# Fitting an antibody Fv to a helical surface of a DUF4250 protein

A surface that mixes hydrocarbon with charge poses an awkward chemical problem: a binder has to cover the greasy parts without stripping water from polar groups and leaving them unpartnered. The site here, on a DUF4250 domain-containing protein from a Bacteroidales bacterium, was mostly helical, with leucines and tyrosines sitting among arginines and glutamates.

Target sequence: MKTKDDAYAAFERLMNEKEIFRDETLSFEDICAEAGADPEELEKRLIAELGYRGEELVSAYRRIEKVP

Starting Fv: VH: QVQLQQSGPELVKPGASVKISCKASGYTFTDYAMSWVKQRPGEGPEWIGRILPDDGFTSSTGKFKDKATLTADKSSNTAYIHLSSLTSEDSAVYFCAREGEDYTLDYWGQGTTLTVSS VL: DIQMTQSPASLSASVGEAVTITCRLSENILTEIAWYQQKQGKSPQLLVYRDSNLAEGVPSRFSGSGSGTQFSLKINSLQPEDFGTYYCQHTLGITLTFGGGTKLEIK

Modelled complex:
């Protein structure tokens, strides 16, 4: 079955539209909770699609988005 | 006027390594990420990865993790891509490009042609 | 896997005509898109960012639109200098992904 994962879309919305990564008190697990996502399942997809573990991805967003 | 000047073309044998340079001018080098892009003849661009020159942080796709190493020299405003264990699949034009807002590539180097021939 | 499909792969048009190039994602991942023009033998140049904003110096005959899974680049009143290959670009997470391209030939 190939359909958009609602949890992945919610995570992407939080990261890209709400920029939740800017709140450095939130871990990947915290962001998953906000998205209604299972951290283990979302992390498997992130590794498959992007090659990042969850905390690595959040950290990368924070470092990259510091650059103007 | 932003400028990205790349090193000249390379002709190398399989199994060798090559280092391509990209010298930046016209802006503050450490304020922007630098991307590298591969383009084989007749194909579209393929993003390799980026480096943040300020602290040396890199990210790249899994395809290029073992092939490409990205570095930057802040004192010379120069980014580098090191390509190892070259095969004919690595023959392409390689571009550096500055990352602007929203992960766009707003200024591009002129490209460096790499030819790997036996 | 999320797929990005550009269409058409190529097209021919006359000077003065309007053309539309399309980029489609297989899923709505809430990403914004950029468009690039590449002339033969040259590096790509940014035309559009954030779906619809023109890059500095880009003529107003270019316009971008779309949202969700389908995005378009329109060129009104086509000029001889507009021929070349056009690429869309999405960001998946922090990874940049280019479409397969649309080659525009002037009749």
């Amino acid at each position: 079955m190939k359909t958009k994962d609602d949890a992945y879309a919610a995570f992407e919305r939080l990261m890209n539209e709400k920029e939740i990564f800017r709140d450095e008190t939130l871990s990947f697990e915290d962001i998953c909770a906000e998205a209604g996502a299972d951290p283990e399942e979302l992390e498997k997809r992130l590794i498959a699609e992007l090659g990042y573990r969850g905390e690595e991805l959040v950290s990368a967003y924070r470092r990259i988005e510091k650059v103007p | 006027q932003v400028q990205l000047q790349q090193s000249g073309p390379e002709l190398v044998k399989p199994g060798a390594s090559v280092k391509i340079s990209c010298k930046a001018s016209g802006y503050t080098f450490t304020d922007y990420a630098m991307s590298w892009v591969k383009q084989r003849p007749g194909e579209g661009p393929e993003w390799i990865g980026r480096i943040l020159p300020d602290d040396g942080f890199t990210s790249s796709t899994g395809k290029f993790k073992d092939k490409a190493t990205l570095t930057a020299d802040k004192s010379s405003n120069t980014a580098y891509i090191h390509l190892s264990s070259l095969t004919s699949e690595d023959s392409a034009v390689y571009f550096c490009a500055r990352e602007g807002e929203d992960y766009t590539l707003d200024y591009w180097g002129q490209g460096t042609t790499l030819t790997v021939s036996s | 896997d999320i797929q990005m499909t550009q269409s058409p792969a190529s097209l021919s048009a006359s000077v003065g005509e309007a053309v539309t190039i399309t980029c489609r994602l297989s899923e709505n991942i809430l990403t914004e898109i950029a468009w690039y023009q590449q002339k033969q033998g040259k590096s790509p140049q940014l035309l559009v960012y954030r779906d619809s904003n023109l890059a500095e110096g880009v003529p107003s005959r270019f316009s971008g639109s779309g949202s969700g899974t389908q995005f378009s680049l329109k060129i009104n009143s086509l000029q001889p200098e507009d021929f070349g290959t056009y690429y869309c670009q999405h960001t998946l997470g922090i990874t940049l992904t280019f479409g397969g391209g649309t080659k525009l030939e002037i009749k």

HC and LC mark the antibody's heavy and light chains, numbered sequentially along each chain rather than by an antibody scheme; residues without a chain label belong to the target. All structures and binding outcomes were computed, and none was measured. Each variant was built from, and compared with, the best design so far, called the reference.

## 1. HC Tyr32 to Glu

In this variant, the predicted interaction with the target was roughly preserved. HC Tyr32, in CDR-H1, had no consistent contact to lose, which may explain the indifference. The variant could not be placed reliably on the target, however, so this was weak evidence that an acid was tolerated. The starting design remained the reference.

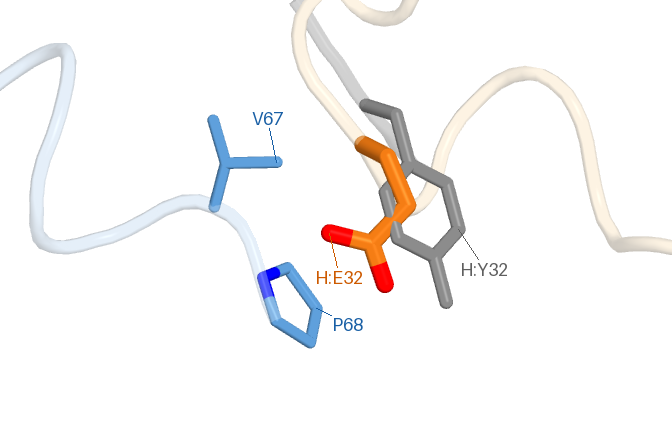
HC Tyr32 to Glu with Val67 and Pro68; in the close-ups, the old side chain is gray, the new one orange and the target's residues blue. Here and below, any dashes link polar atoms that lie close in one sampled model; the description keeps to bonds found in a majority of the models.

## 2. HC Arg50 to Tyr and HC Leu52 to Pro

The computed verdict on this pair was destabilizing for binding. Both CDR-H2 residues had rested against Ile64, and HC Leu52 also reached Val67. Tyrosine lacks arginine's flexibility and proline constrains the backbone, so either could have disturbed that fit. No dependable pose emerged to tell them apart, and both were discarded.

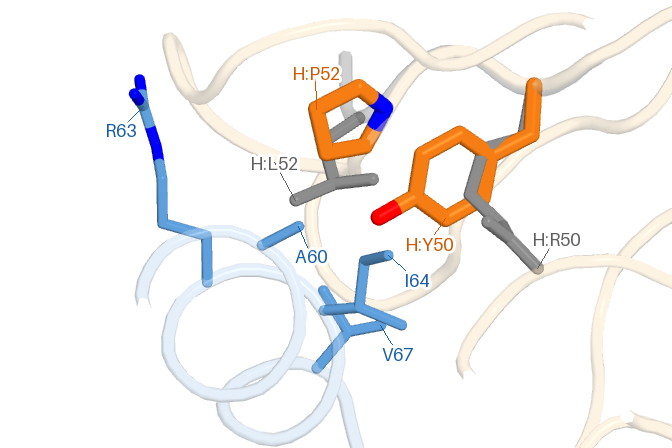
HC Arg50 to Tyr and HC Leu52 to Pro, overlaid on the reference pose, with Arg63, Ile64 and Val67.

## 3. HC Arg50 to Gly and LC Glu27 to Asn

With these swaps, the Fv was expected to bind less strongly. Glycine removed the side chain that had leaned on Ile64, while asparagine removed the CDR-L1 charge that had paired with Arg45. Either loss was a plausible cause, but the binding geometry was uncertain and neither swap was tested alone. The reference stood.

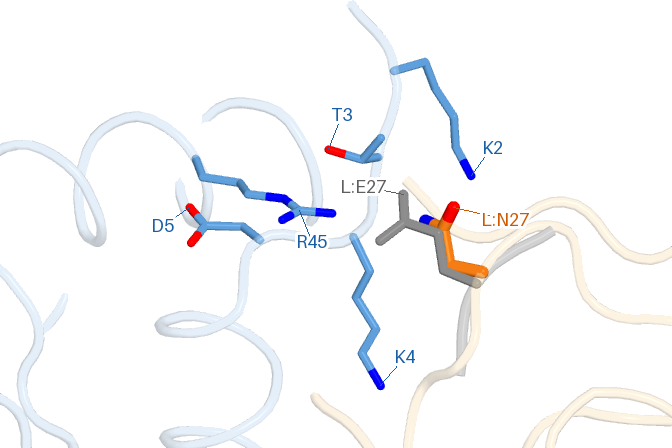
LC Glu27 to Asn, overlaid on the reference pose, with Lys4, Asp5 and Arg45.

## 4. LC Ile94 to Tyr

This swap weakened the modelled interaction and was dropped. LC Ile94, in CDR-L3, had nestled among Tyr52, Leu57, Tyr61 and Ile64, a hydrophobic cluster well suited to a compact, branched side chain. A long ring tipped with a hydroxyl probably fitted that space poorly, although there was no trustworthy pose to confirm it.

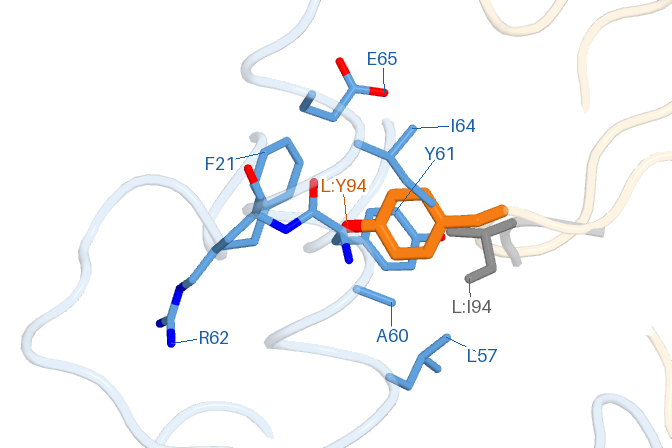
LC Ile94 to Tyr, overlaid on the reference pose, with Leu57, Ala60, Tyr61 and Ile64.

## 5. HC Tyr103 to Phe

The prediction here was about neutral for binding. HC Tyr103, in CDR-H3, had lain against Ile64 and Glu65 and hydrogen-bonded to the latter. Phenylalanine kept the packing and gave up the bond, suggesting that the hydroxyl added little. An exposed hydrogen bond often does, because water is an equally good partner. With no clear gain, tyrosine stayed.

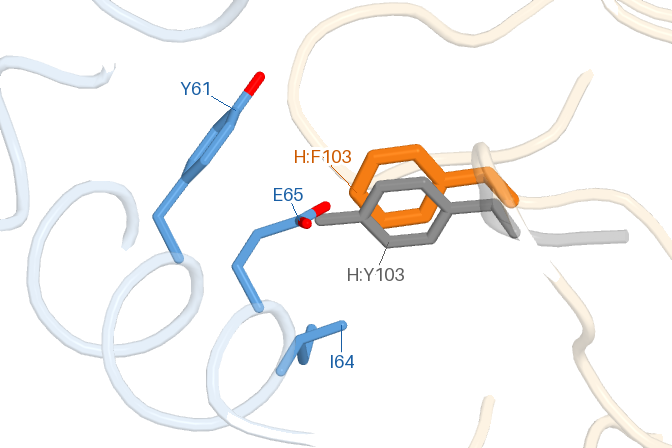
HC Tyr103 to Phe with Tyr61, Ile64 and Glu65.

## 6. LC Ile29 to Leu

Edited this way, the Fv was predicted to bind about as strongly as before. LC Ile29, in CDR-L1, had only grazed Tyr8 and Glu12, and leucine only grazed Ala9. Elsewhere, HC Ser59 came to rest against Tyr52. Trading one marginal contact for another apparently changed little, and isoleucine was retained.

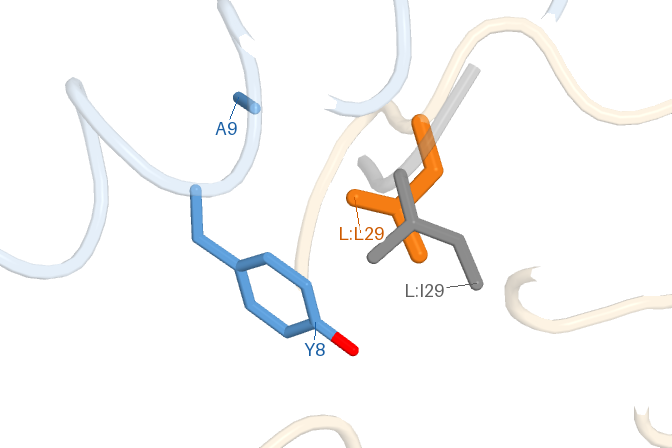
LC Ile29 to Leu with Tyr8 and Ala9.

## 7. HC Leu52 to Tyr

In this variant, the computed interaction was weakened. Leucine had offered a modest aliphatic surface to Ile64 and Val67, and the larger, more polar tyrosine gave no reliable pose. Together with the proline-containing pair in variant 2, this suggested that the position valued leucine's shape, though only this swap tested it alone. The reference was unchanged.

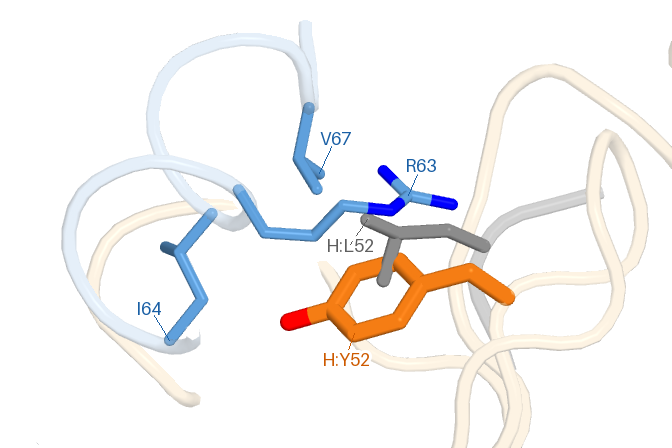
HC Leu52 to Tyr with Arg63, Ile64 and Val67.

## 8. HC Tyr103 to Ile and LC Ile94 to Leu

This combination was predicted to destabilize binding and was set aside. Both original residues had touched Ile64, so the swaps altered neighboring parts of one patch. HC position 103 lost the ring that phenylalanine had preserved, while LC position 94 kept its volume but changed its branching. With the pose uncertain, neither could be singled out, but staying hydrophobic was evidently not enough.

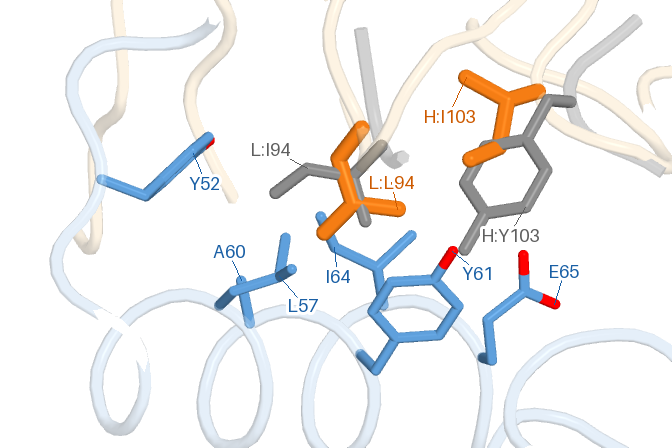
LC Ile94 to Leu and HC Tyr103 to Ile with Tyr52, Leu57, Tyr61, Ile64 and Glu65.

## 9. HC Asp55 to Leu and LC Leu92 to Asp

An Fv carrying both swaps was expected to bind less strongly. HC Asp55, in CDR-H2, had formed a salt bridge with Arg63, which leucine cannot do. LC Leu92, in CDR-L3, had contacted Tyr8 and Leu50, and aspartate there would bring negative charge near Glu12 and Glu49. Both explanations remained inferences, since the variant had no well-defined placement. Neither swap was kept.

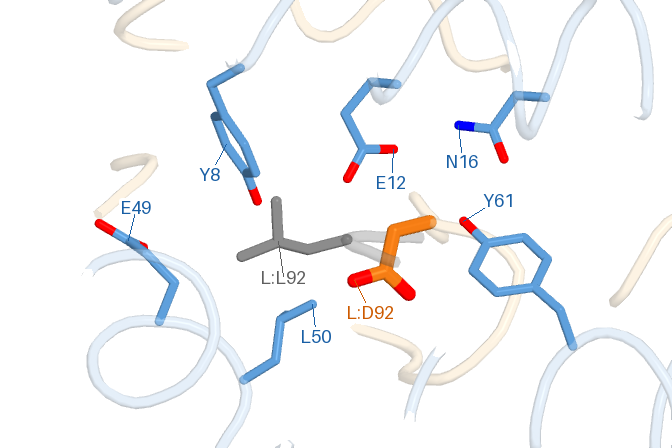
LC Leu92 to Asp, overlaid on the reference pose, with Tyr8, Glu12, Glu49 and Leu50.

## 10. HC Phe57 to Gln

The predicted interaction was weakened by this swap. The CDR-H2 phenylalanine had covered Ala60, Arg63 and Ile64 along one helix face. A flexible, polar amide is probably a poor substitute for a flat ring over such a surface, though the modelling did not settle on a pose. Phenylalanine remained in the reference.

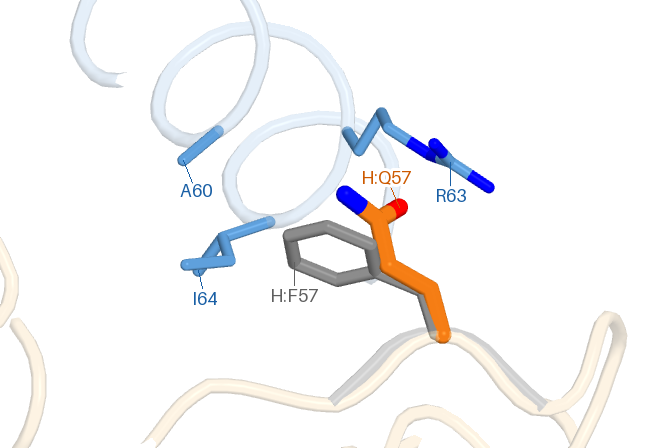
HC Phe57 to Gln, overlaid on the reference pose, with Ala60, Arg63 and Ile64.

## 11. HC Phe57 to Trp

The computed verdict was stabilizing for binding, and this variant became the reference. Tryptophan met the same Ala60, Arg63 and Ile64, presumably covering them more fully. Read alongside glutamine, it pointed to a preference for broad aromatic surface.

The light chain's contacts shifted too. LC Ile29 settled against Ala9, and LC Asn28 made a backbone hydrogen bond with Arg13, while LC Glu27 lost its Arg45 salt bridge and approached the like-charged Asp6. The net gain therefore may not have been purely local.

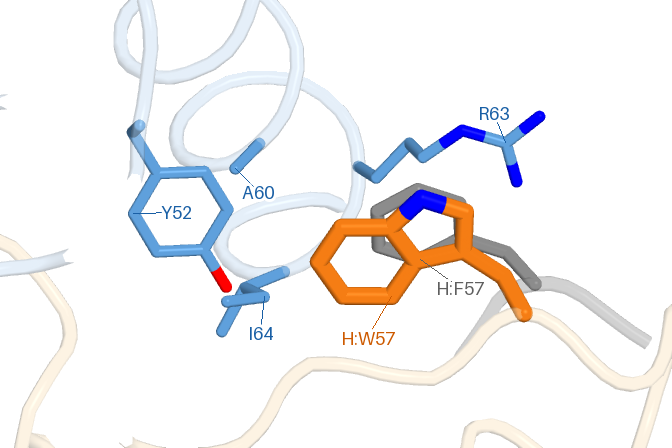
HC Phe57 to Trp with Tyr52, Ala60, Arg63 and Ile64.

## 12. HC Asp55 to Gly and LC Ile29 to Leu

With this pair, the Fv was predicted to bind far less strongly, and the reference stood. Glycine removed the partner of Arg63. Leucine had been harmless in variant 6, which might seem to implicate glycine, but LC Ile29 now contacted Ala9 and Glu12 and made a backbone hydrogen bond with Asn16. The earlier tolerance might no longer have applied, and no credible pose was available to divide the blame.

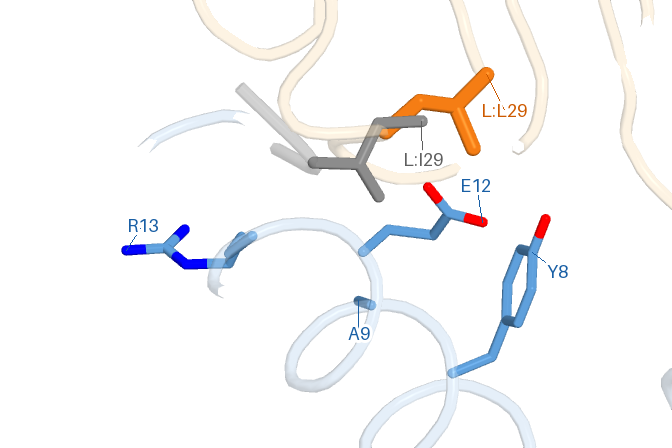
LC Ile29 to Leu, overlaid on the reference pose, with Tyr8, Ala9, Glu12 and Arg13.

## 13. LC Ile29 to Ser

This swap weakened the modelled interaction and was not kept. Serine could in principle preserve the backbone bond to Asn16, but it lacked the hydrocarbon that had met Ala9 and Glu12. The position likely needed nonpolar bulk, either for those contacts or to support CDR-L1, although the variant's placement was unresolved.

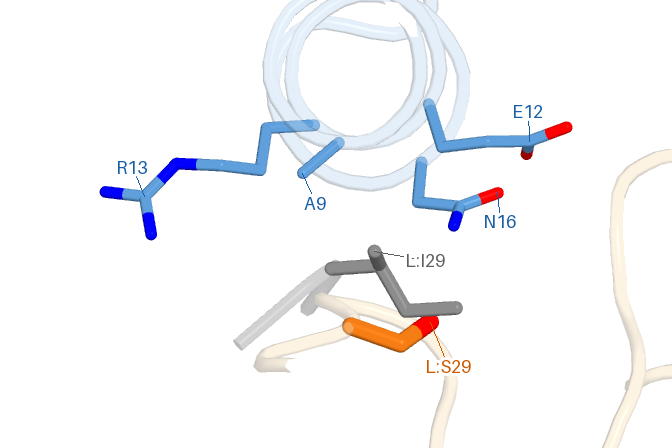
LC Ile29 to Ser, overlaid on the reference pose, with Ala9, Glu12, Arg13 and Asn16.

## 14. HC Asp55 to Pro and LC Gly93 to Arg

The prediction for this pair was strongly destabilizing for binding. Proline removed the Arg63 salt bridge and restricted the loop. LC Gly93 had brought the CDR-L3 backbone close enough to hydrogen-bond with Glu12 and Tyr61, an approach that probably left little room for arginine. The pose was unreliable, the two effects could not be separated, and both swaps were dropped.

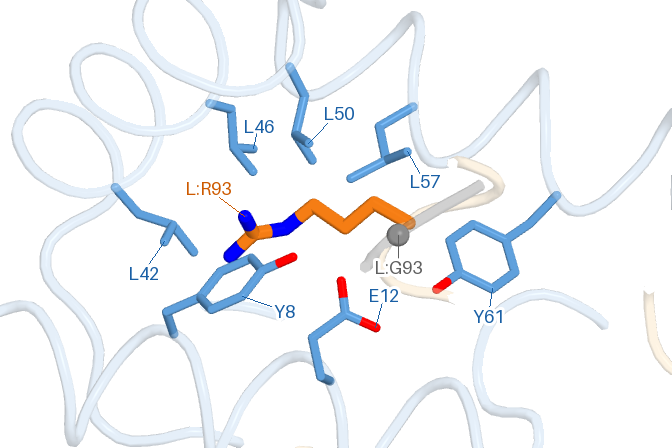
LC Gly93 to Arg, overlaid on the reference pose, with Tyr8, Glu12, Leu50 and Tyr61.

## 15. LC Leu30 to His and LC Thr91 to Phe

With these swaps, the Fv was expected to bind more strongly, and it became the reference. LC Leu30, in CDR-L1, had touched Arg13 and Glu17. Histidine kept those contacts, reached Ala9 and hydrogen-bonded to Glu17, as suits a polar ring on a charged helix face. In CDR-L3, LC Thr91 had made no lasting contact, whereas phenylalanine reached Asn16.

LC Glu27 also regained Arg45 and moved away from Asp6, while hydrogen bonds from HC Ser59 to Tyr52 and from LC Asn28 to Arg13 disappeared. The credit belonged to the pair, as neither swap was isolated.

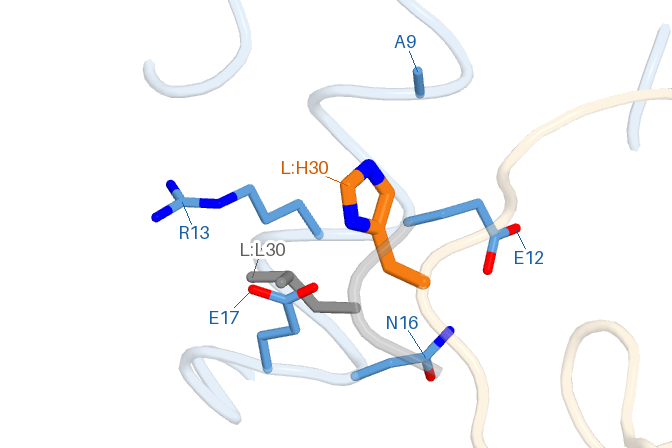
LC Leu30 to His with Ala9, Glu12, Arg13, Asn16 and Glu17.

## 16. HC Asp31 to Lys

In this variant, the predicted interaction was essentially preserved. The CDR-H1 aspartate had only brushed Val67, and lysine lay against Pro68 at the target's C-terminus. Neither had a charged partner, which probably explains why reversing the charge mattered so little. Aspartate was retained.

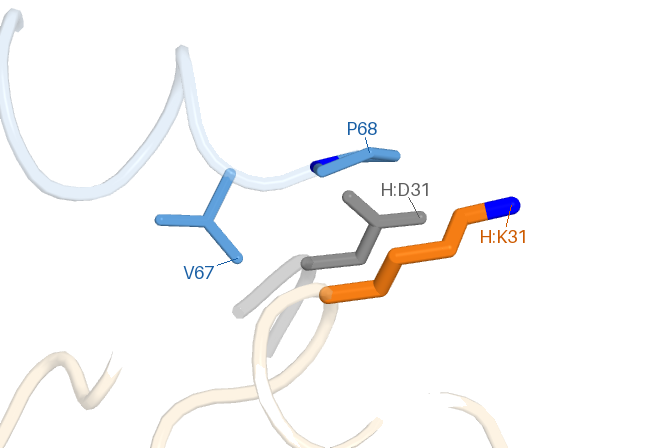
HC Asp31 to Lys with Val67 and Pro68.

## 17. LC Leu92 to His

The computed verdict was strongly stabilizing for binding, and the swap was kept. Leucine had offered only nonpolar contact to Tyr8 and Leu50. Histidine still met Leu50, added Glu49 and hydrogen-bonded to Tyr8 and Glu12. LC Ile29 and LC His30 also gained contact with Glu12.

The imidazole seemed to suit this mixed environment because it could both pack and donate a hydrogen bond. Aspartate, tried in a losing pair in variant 9, would have offered polarity with little packing surface and a charge repelled by the nearby glutamates.

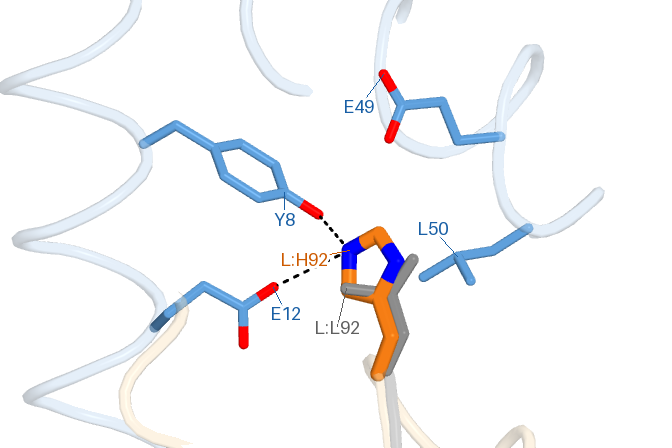
LC Leu92 to His with Tyr8, Glu12, Glu49 and Leu50.

## The resulting design and the target's preferences

Variant 17 was the best overall, predicted to bind far better than the start and with a confidently modelled interface. It carried HC Phe57 to Trp, LC Leu30 to His, LC Thr91 to Phe and LC Leu92 to His.

Final Fv: VH: QVQLQQSGPELVKPGASVKISCKASGYTFTDYAMSWVKQRPGEGPEWIGRILPDDGWTSSTGKFKDKATLTADKSSNTAYIHLSSLTSEDSAVYFCAREGEDYTLDYWGQGTTLTVSS VL: DIQMTQSPASLSASVGEAVTITCRLSENIHTEIAWYQQKQGKSPQLLVYRDSNLAEGVPSRFSGSGSGTQFSLKINSLQPEDFGTYYCQHFHGITLTFGGGTKLEIK

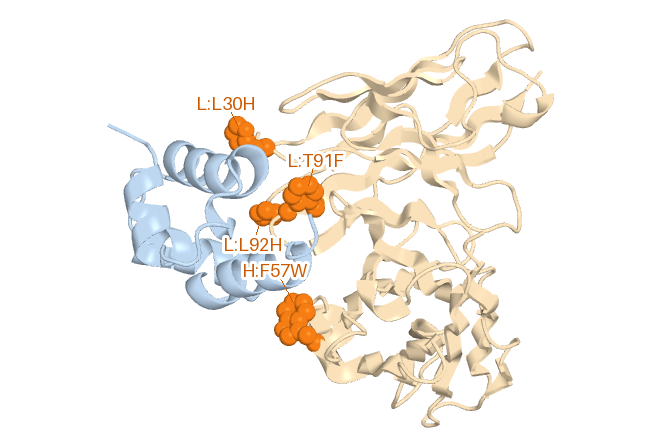
The final complex, with the target pale blue, the binder pale orange and the side chains that differ from the start as orange spheres.

Around Ile64, the predictions favored well-fitted nonpolar surface: a broad aromatic at HC 57, leucine at HC 52, isoleucine at LC 94 and a ring at HC 103, whose hydroxyl appeared optional. On the more polar side, they favored histidine at LC 92 facing Tyr8 and Glu12, nonpolar bulk at LC 29, and LC His30 together with LC Phe91 along the helix bearing Asn16 and Glu17.

The predictions also supported keeping HC Asp55 opposite Arg63, HC Arg50 against Ile64, LC Gly93 close to Tyr61 and LC Glu27 near Arg45, though these were only changed in pairs. CDR-H1 swaps offered no clear gain. They argued against tyrosine at HC 52 or LC 94, and against replacing the packing side chains at HC 57 or LC 29 with smaller polar ones.